A phenylalanine in a loop marked the binding site on TsaE, a tRNA threonylcarbamoyladenosine biosynthesis protein from Pseudomonadota. Just beyond it ran a short, largely hydrophobic strand, with acidic residues in the loops nearby.

Target sequence: MLTIGSTDAMQRLGQRLADAARPGDTIALSGDLGAGKSTLARMILNALGFAGEVPSPTFALILPYDPPEVRIPVIHADFYRLDGAMELEELGLDAGDPALLIAEWPERVGGLAGPDTLELRITGSDASERRIDAQPGHNWQARWQQIAGELS

Starting nanobody (VHH), numbered sequentially rather than by an antibody scheme: AVQLQASGGGFVQPGGSLRLSCAASGFTSSNYVIGWFRQAPGKEREFVSYITSSRNFTYYEDSVKGRFTISRDNSKNTVYLQMNSLRAEDTATYYCAATELGRGDLDEFPYWGQGTQVTVSS

Predicted complex (target, then binder):
């Protein structure tokens, strides 16, 4: 468990995640509405070089970002509006895609567990504190341990 | 500036088909999204479908999934909405709209075309 006590601390988490992320990885963000999933997703994208504001995808489910606007290809997905099990293949997301997937509400598609997936559950929606529970896949274990050590 | 022109609306009987076109120009980013929206008289405007310029990701509102198909023409800056199995409740003014990813836009779709009327009636 990692405790995030400020916006600056969340931004540092976003920067460290961006530094550690590789093409083909998944960062899966879960937590209640308002927990900070979209904020962290935007901070990761900004840290990867995206200069503009990241839109809130009320209607757009999957938004791609490509070099040179970001340093590695990114797919930002928000599954909140999905209403039951749907195969990732049906959404056009397959396991061989060389993009970093940043996914909000991964449980809406039955979860995104895998060796290249870092699952982060964000809780504590009051103004001063967030808690991050991580489940790193095999290929994320060392990277997450470093990130969590640097931020604690 | 991004400019959008929607066309292809008309009268059709229930069960019929129409194809709407959205001619788009003026993008300054190669990474954009074009979407279709509709508004029936006295109702709020609602989302129908979108397509991305990168990777052609598509998504459909549940009530049109399986009946409507959005697509892009590689040789033209044109997006189509093929509407099949039309129903009376599909009657609305249809709009195409766009957003550019990477321009710092806070609005989901800041650019809108003029609407085209679709009327489904027996």
């Amino acid at each position: 468990m990692l405790t995030i006590g400020s916006t600056d601390a969340m931004q540092r988490l976003g920067q460290r995640l961006a530094d550690a992320a590789r093409p083909g990885d998944t960062i899966a963000l879960s937590g209640d509405l308002g927990a900070g999933k979209s904020t962290l997703a935007r901070m990761i994208l900004n840290a990867l070089g995206f200069a503009g504001e990241v839109p809130s995808p009320t209607f757009a489910l999957i938004l791609p970002y490509d070099p040179p606007e970001v340093r590695i290809p990114v797919i930002h997905a928000d599954f909140y509006r999905l209403d039951g099990a749907m195969e990732l293949e049906e959404l056009g997301l397959d396991a061989g895609d060389p993009a970093l997937l940043i996914a909000e509400w991964p449980e809406r598609v039955g979860g995104l567990a895998g060796p290249d997936t870092l699952e982060l559950r964000i809780t504590g929606s009051d103004a001063s504190e967030r808690r991050i529970d991580a489940q790193p896949g095999h290929n994320w274990q060392a990277r997450w341990q470093q990130i969590a050590g640097e931020l604690s | 500036a991004v400019q959008l022109q929607a066309s292809g609306g008309g009268f059709v009987q229930p069960g019929g088909s129409l194809r709407l076109s959205c001619a788009a120009s003026g993008f300054t980013s190669s990474n954009y999204v074009i979407g279709w929206f509709r508004q029936a008289p006295g109702k709020e405007r609602e989302f129908v479908s979108y397509i991305t310029s990168s990777r052609n990701f598509t998504y459909y509102e549940d009530s049109v999934k399986g009946r409507f198909t959005i697509s892009r023409d590689n040789s033209k800056n044109t997006v189509y909405l093929q509407m099949n199995s039309l129903r009376a409740e599909d009657t609305a003014t249809y709009y195409c709209a766009a957003t550019e990813l990477g321009r710092g836009d806070l609005d989901e779709f800041p650019y809108w075309g003029q609407g085209t009327q679709v009327t489904v009636s027996s």

All structures and binding changes came from a model's predictions for each variant, and none was measured.

At the start, that phenylalanine, target Phe59, lay against binder Phe37, Phe47, Tyr50 and Phe109. The binder's CDR2 gathered around target Pro64 on the strand, while CDR3 reached target Glu53, Pro55 and Leu63. Each trial mutated the template, meaning the best binder so far, and was compared with it.

Trial 1 put lysine in place of Ser29 in CDR1 and asparagine in place of Arg55 in CDR2. Ser29 had only grazed target Glu69, whereas Arg55 had rested on target Pro64 and formed salt bridges with Asp66 and Asp97. Predicted binding was greatly reduced. The model could not place the variant reliably. Asparagine is short and neutral, so lost charge pairing was a plausible cause, though the mutations were not separated.

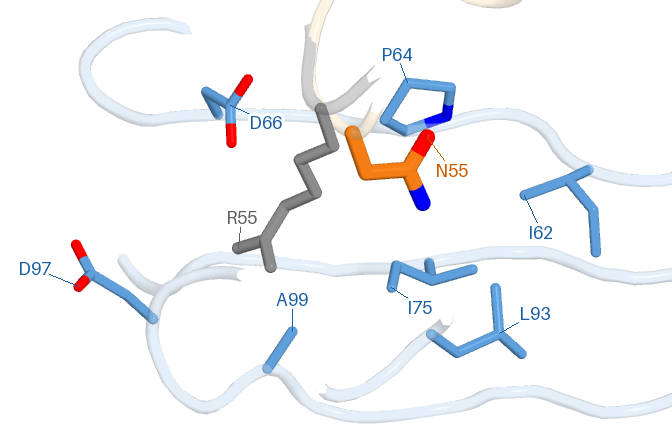
Asparagine in place of binder Arg55 near target Pro64, Asp66 and Asp97, with the old side chain gray, the new one orange and target residues blue. These views use one predicted model apiece and draw its polar contacts as dashes; the description keeps to bonds found in a majority of the models.

Trial 2 tested methionine in place of Thr52, a CDR2 residue that sat against target Pro64. The result was a predicted loss. No dependable structure emerged, but the space beside the proline may have been too tight for a longer side chain.

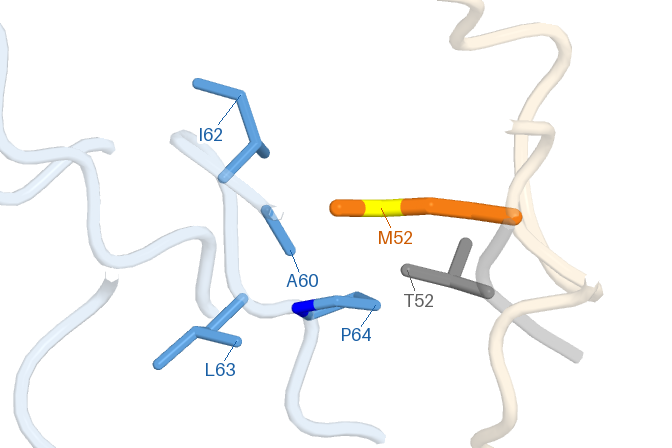
Methionine in place of binder Thr52, beside target Ile62, Leu63 and Pro64.

Trial 3 combined methionine in place of Phe57 in CDR2 with valine in place of Gly102 in CDR3. The ring had nestled among target Ile62, Pro64, Ile75, Gly92 and Leu93, and the glycine had brushed target Phe50. This variant was expected to be a weaker binder. Its placement was uncertain, and either losing the broad ring or restricting the glycine's flexible backbone could have been responsible.

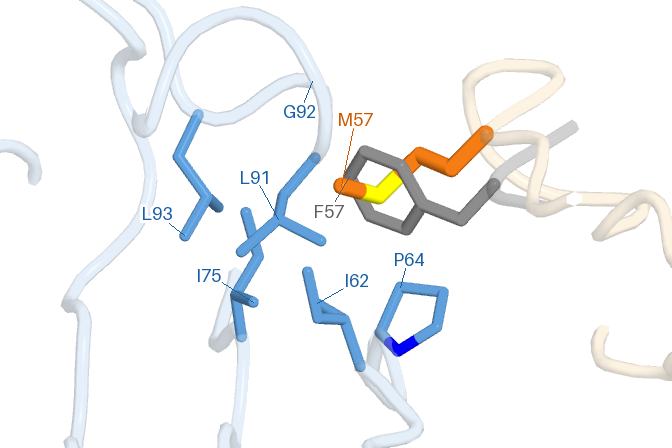
Methionine in place of binder Phe57, among target Ile62, Pro64, Ile75 and Leu93.

Trial 4 introduced tyrosine in place of Ser29, at the fringe near target Glu69, and isoleucine in place of Tyr50 in CDR2. Tyr50 had touched target Phe59, Ala60 and Leu61 and hydrogen-bonded to the backbone of Ile62. Predicted binding was reduced, and the new contacts could not be read with confidence. Isoleucine cannot supply that hydrogen bond, but its shape or the new ring in CDR1 might equally have mattered.

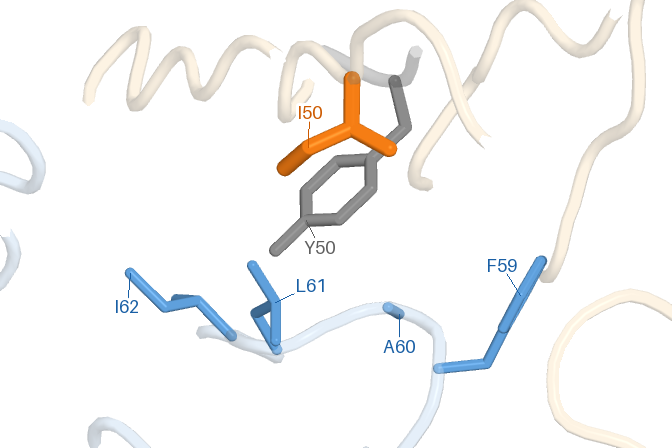
Isoleucine in place of binder Tyr50, with target Phe59, Ala60, Leu61 and Ile62.

Trial 5 put methionine in place of Thr99, a CDR3 residue without a consistent target partner. Predicted binding improved, and the variant became the template. Met99 lightly touched target Ala60 and Leu63. Elsewhere, binder Asn31 gained a hydrogen bond to target Glu69, and binder Glu108 bonded to the backbone of target Phe59 and Ala60. The longer, nonpolar side chain probably helped by settling the surrounding loops, since its own contacts were slight.

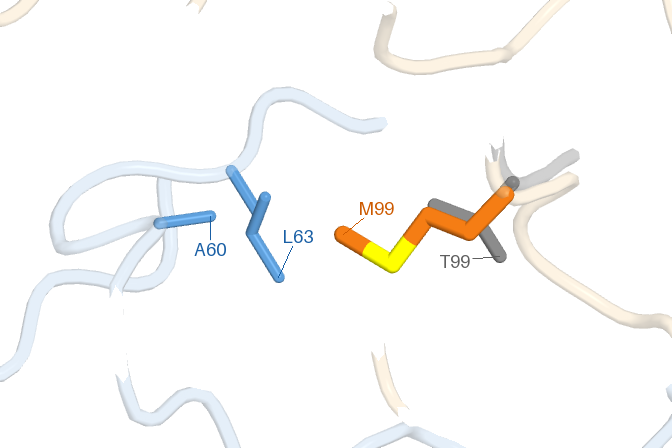
Methionine in place of binder Thr99, near target Ala60 and Leu63.

Trial 6 tested asparagine in place of Arg55 alone. In this template the arginine lay on target Pro64 and paired with Asp97. A large predicted loss followed, with no convincing bound arrangement. This mutation was thus enough to do harm without a change at Ser29, most likely because asparagine lacked the reach and charge to engage the aspartate.

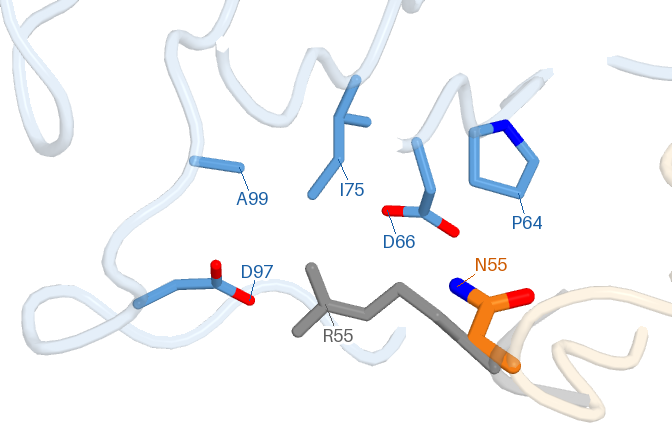
Asparagine in place of binder Arg55, overlaid on the template's pose near target Pro64, Asp66 and Asp97.

Trial 7 paired arginine in place of Phe57 with glutamine in place of Glu108 in CDR3. Phe57 had contacted target Ile62, Pro64, Ile75 and Gly92. Glu108 had lain along target Pro57 to Phe59, hydrogen-bonding to the Thr58 side chain and the backbone from Thr58 to Ala60. Predicted binding was reduced. Arg57 kept target Pro64, bonded to the Gly92 backbone and formed a salt bridge with Asp97, but gave up both isoleucines. Gln108 retained bonds only to the backbone of target Thr58 and Phe59, while binder Phe109 gained contact with the latter. The new contacts apparently did not repay the lost hydrophobic packing and hydrogen bonds.

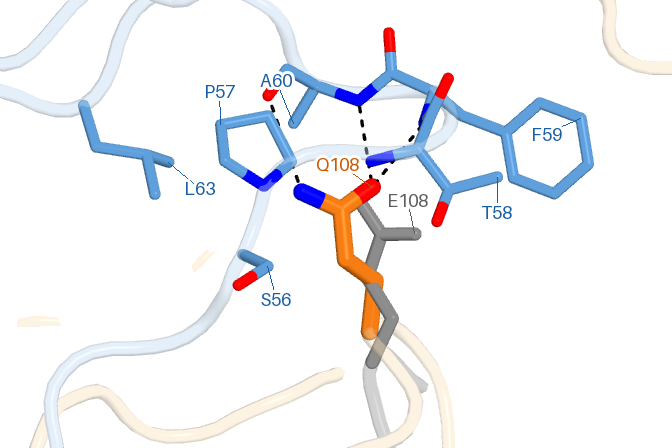
Glutamine in place of binder Glu108, alongside target Pro57, Thr58, Phe59 and Ala60.

Trial 8 brought isoleucine in place of Ser54 in CDR2 and serine in place of Arg103 in CDR3. Ser54 had touched target Pro64 and hydrogen-bonded to Asp66, while Arg103 had skimmed target Glu53. The pair gave a predicted gain and was carried forward. Ile54 lay against both Pro64 and Asp66, Ser103 remained marginal, and binder Phe109 picked up contact with target Phe59. Added nonpolar surface may have outweighed the lost hydrogen bond, although neither mutation was tested alone.

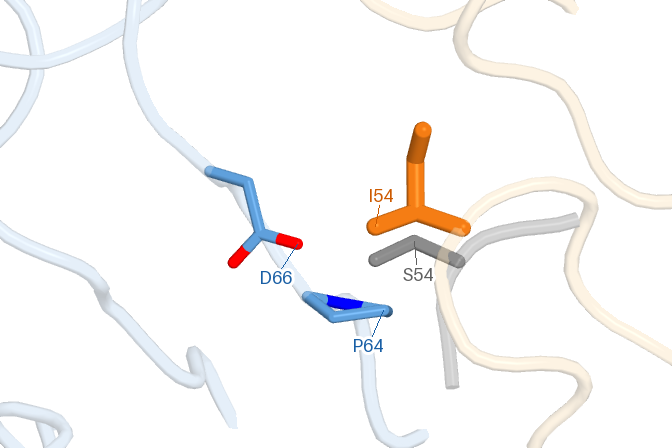
Isoleucine in place of binder Ser54, beside target Pro64 and Asp66.

Trial 9 put valine in place of Tyr50 and, in CDR3, phenylalanine in place of Met99, valine in place of Leu101 and leucine in place of Ser103. Tyr50 had contacted target Ala60 and bonded to the Ile62 backbone, and Leu101 had covered target Pro55, Leu63 and Tyr65. Met99 had just reached target Pro55 and Leu63, as Ser103 had Glu53. The variant was expected to be a stronger binder and became the template. Val50 met target Phe59 and Ala60, Val101 kept Pro55 and Tyr65, Phe99 grazed Leu63, and Leu103 had no lasting partner. Binder Tyr59 lost contact with target Leu91. These contacts did not explain the gain, but the Tyr50 hydrogen bond was evidently dispensable here.

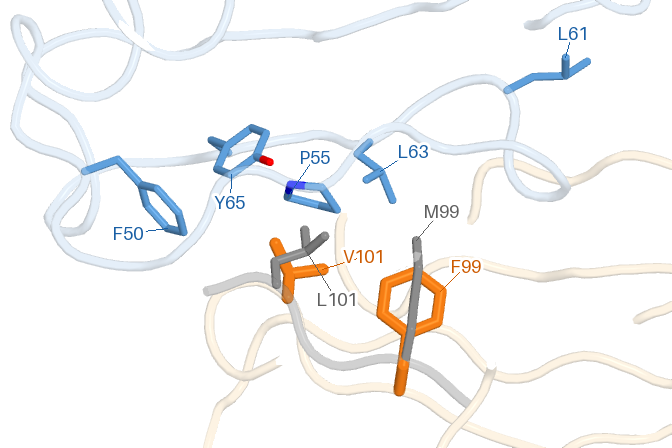
Valine in place of binder Leu101 and phenylalanine in place of binder Met99, near target Pro55, Leu63 and Tyr65.

Trial 10 joined methionine in place of Thr52 with valine in place of Phe109 in CDR3. The old residues had rested on target Pro64 and Phe59, respectively. Predicted binding was sharply reduced, and the model settled on no clear complex. Crowding at the proline, as suspected in trial 2, may have been compounded by the loss of contact between aromatic rings.

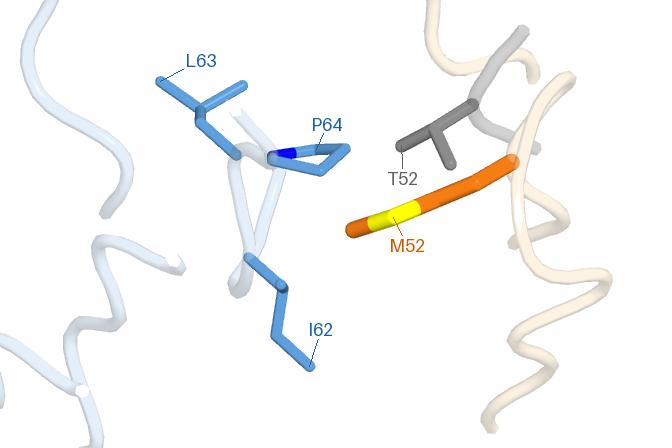
Methionine in place of binder Thr52, with target Ile62, Leu63 and Pro64.

Trial 11 tested leucine in place of Gly102, whose backbone had hydrogen-bonded to that of target Glu53. The outcome was a predicted loss. Leu102 leaned on target Phe50, and binder Glu108 gained contacts with target Thr58 and Phe59, but the bond to Glu53 disappeared. Glycine probably allowed a close backbone approach that a bulky residue could not.

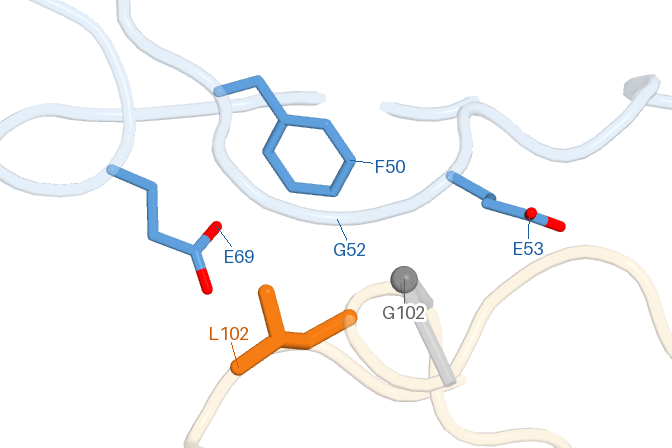
Leucine in place of binder Gly102, near target Phe50, Gly52 and Glu53.

Trial 12 used tyrosine in place of Val33 in CDR1 and serine in place of Phe57. Val33 had made glancing contact with target Ala60 and Leu63, while Phe57 had occupied the patch around target Ile62, Ile75 and Leu93. The variant was expected to be a much weaker binder. It yielded no trustworthy structure. Small, polar serine would leave the patch uncovered, and tyrosine may also have crowded the strand.

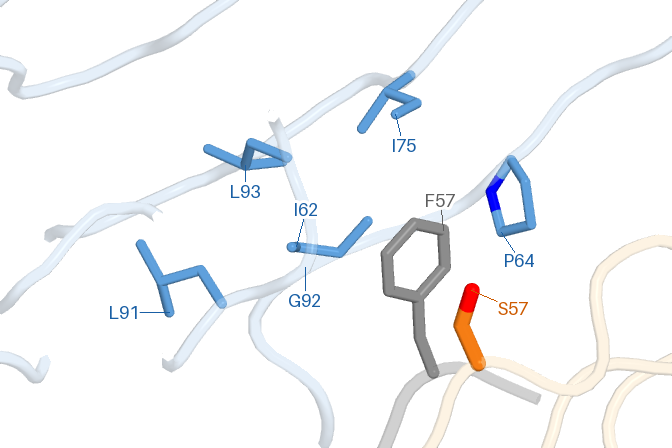
Serine in place of binder Phe57, among target Ile62, Pro64, Ile75 and Leu93.

Trial 13 put arginine in place of Asn31 in CDR1 and leucine in place of Val101. Asn31 had hydrogen-bonded to target Glu69 and the Pro64 backbone, and Val101 had touched target Pro55 and Tyr65. The predicted loss was large, and the binding geometry was unresolved. Earlier templates had tolerated Leu101, which hinted that arginine fitted poorly in asparagine's compact site, but the surroundings had changed and neither mutation was isolated.

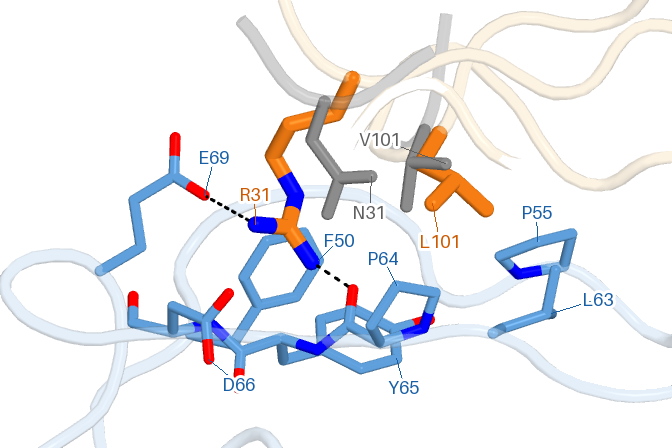
Arginine in place of binder Asn31 and leucine in place of binder Val101, with target Pro55, Pro64, Tyr65 and Glu69.

Trial 14 combined alanine in place of Thr52, valine in place of Ile54, threonine in place of Arg55 and valine in place of Phe109. On the target, Thr52 and Ile54 had shared Pro64, Ile54 had also met Asp66, Arg55 had paired with Asp97, and Phe109 had touched Phe59. Predicted binding was greatly reduced, leaving no reliable complex to inspect. Every mutation shortened a contacting side chain, so packing and charge pairing probably suffered together.

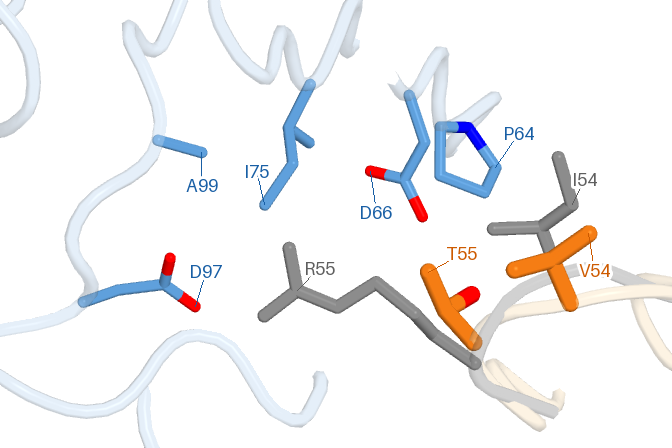
Threonine in place of binder Arg55 and valine in place of binder Ile54, overlaid on the template's pose near target Pro64, Asp66 and Asp97.

Trial 15 tested proline in place of Leu106, a CDR3 residue lying against target Pro55. Predicted binding was essentially unchanged, and the template was kept. Pro106 made no persistent contact, suggesting that the leucine's packing contributed little.

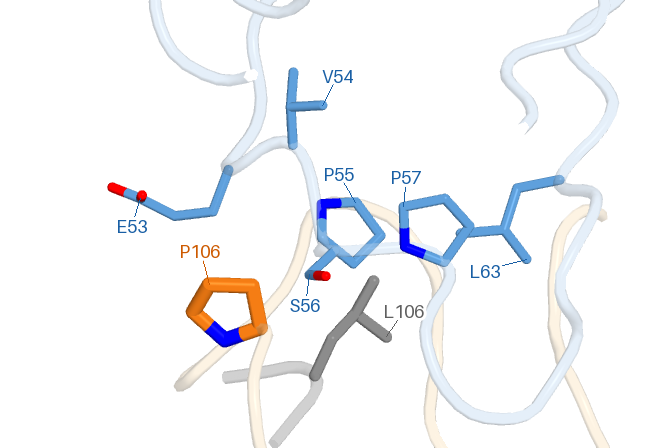
Proline in place of binder Leu106, near target Glu53, Pro55 and Pro57.

Trial 16 introduced histidine in place of Asn31 and leucine in place of Arg55. Asn31 had bonded to target Glu69 and the Pro64 backbone, and Arg55 had formed its salt bridge with target Asp97. A large predicted loss resulted. His31 preserved the hydrogen bonds and added packing against target Tyr65 and Glu69, while Leu55 met Pro64 but offered Asp97 no charge. Binder Glu108 gained contacts with target Thr58 and Phe59, and binder Val50 lost Phe59. The missing salt bridge was the likeliest cause, in keeping with trial 6.

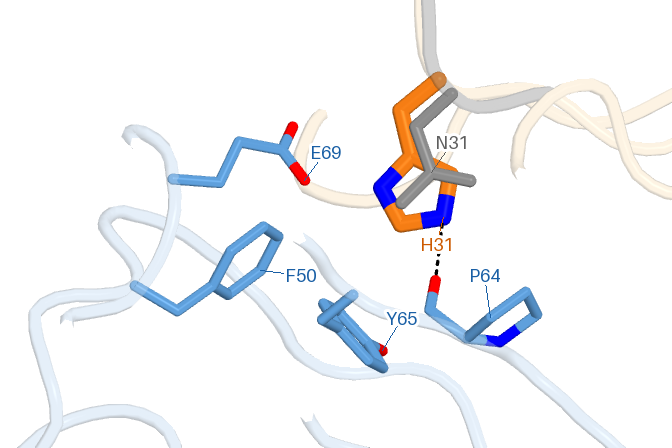
Histidine in place of binder Asn31, beside target Pro64, Tyr65 and Glu69.

The best design overall came from trial 9 and differed from the start by Val50, Ile54, Phe99, Val101 and Leu103. It was expected to be a much stronger binder than the starting nanobody, with moderate confidence in its modelled interface.

Final sequence: AVQLQASGGGFVQPGGSLRLSCAASGFTSSNYVIGWFRQAPGKEREFVSVITSIRNFTYYEDSVKGRFTISRDNSKNTVYLQMNSLRAEDTATYYCAAFEVGLGDLDEFPYWGQGTQVTVSS

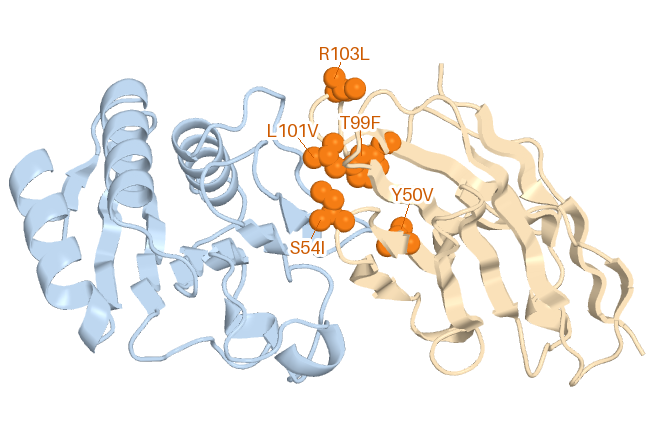
The whole final complex, with the target pale blue, the binder pale orange and side chains that differ from the start as orange spheres.

The predictions favored a binder anchored through CDR2, with a long, positive Arg55 facing target Asp97 and an aromatic Phe57 on the hydrophobic patch of target Ile62, Ile75 and Leu93. A compact Thr52 suited target Pro64, and nonpolar Ile54 arrived beside it as part of a favorable pair. Binder Phe37, Phe47, Val50 and Phe109 surrounded target Phe59, while binder Val101 covered target Pro55 and Tyr65. Binder Asn31 and Gly102 supplied hydrogen bonds to the target backbone, and a larger hydrophobic residue was preferred to threonine at binder position 99. The predictions most clearly disfavored removing the charge at binder position 55 or adding bulk at 52 or 102. Replacing Phe57, Phe109 or Asn31 also accompanied predicted losses, though each was tested only alongside other mutations.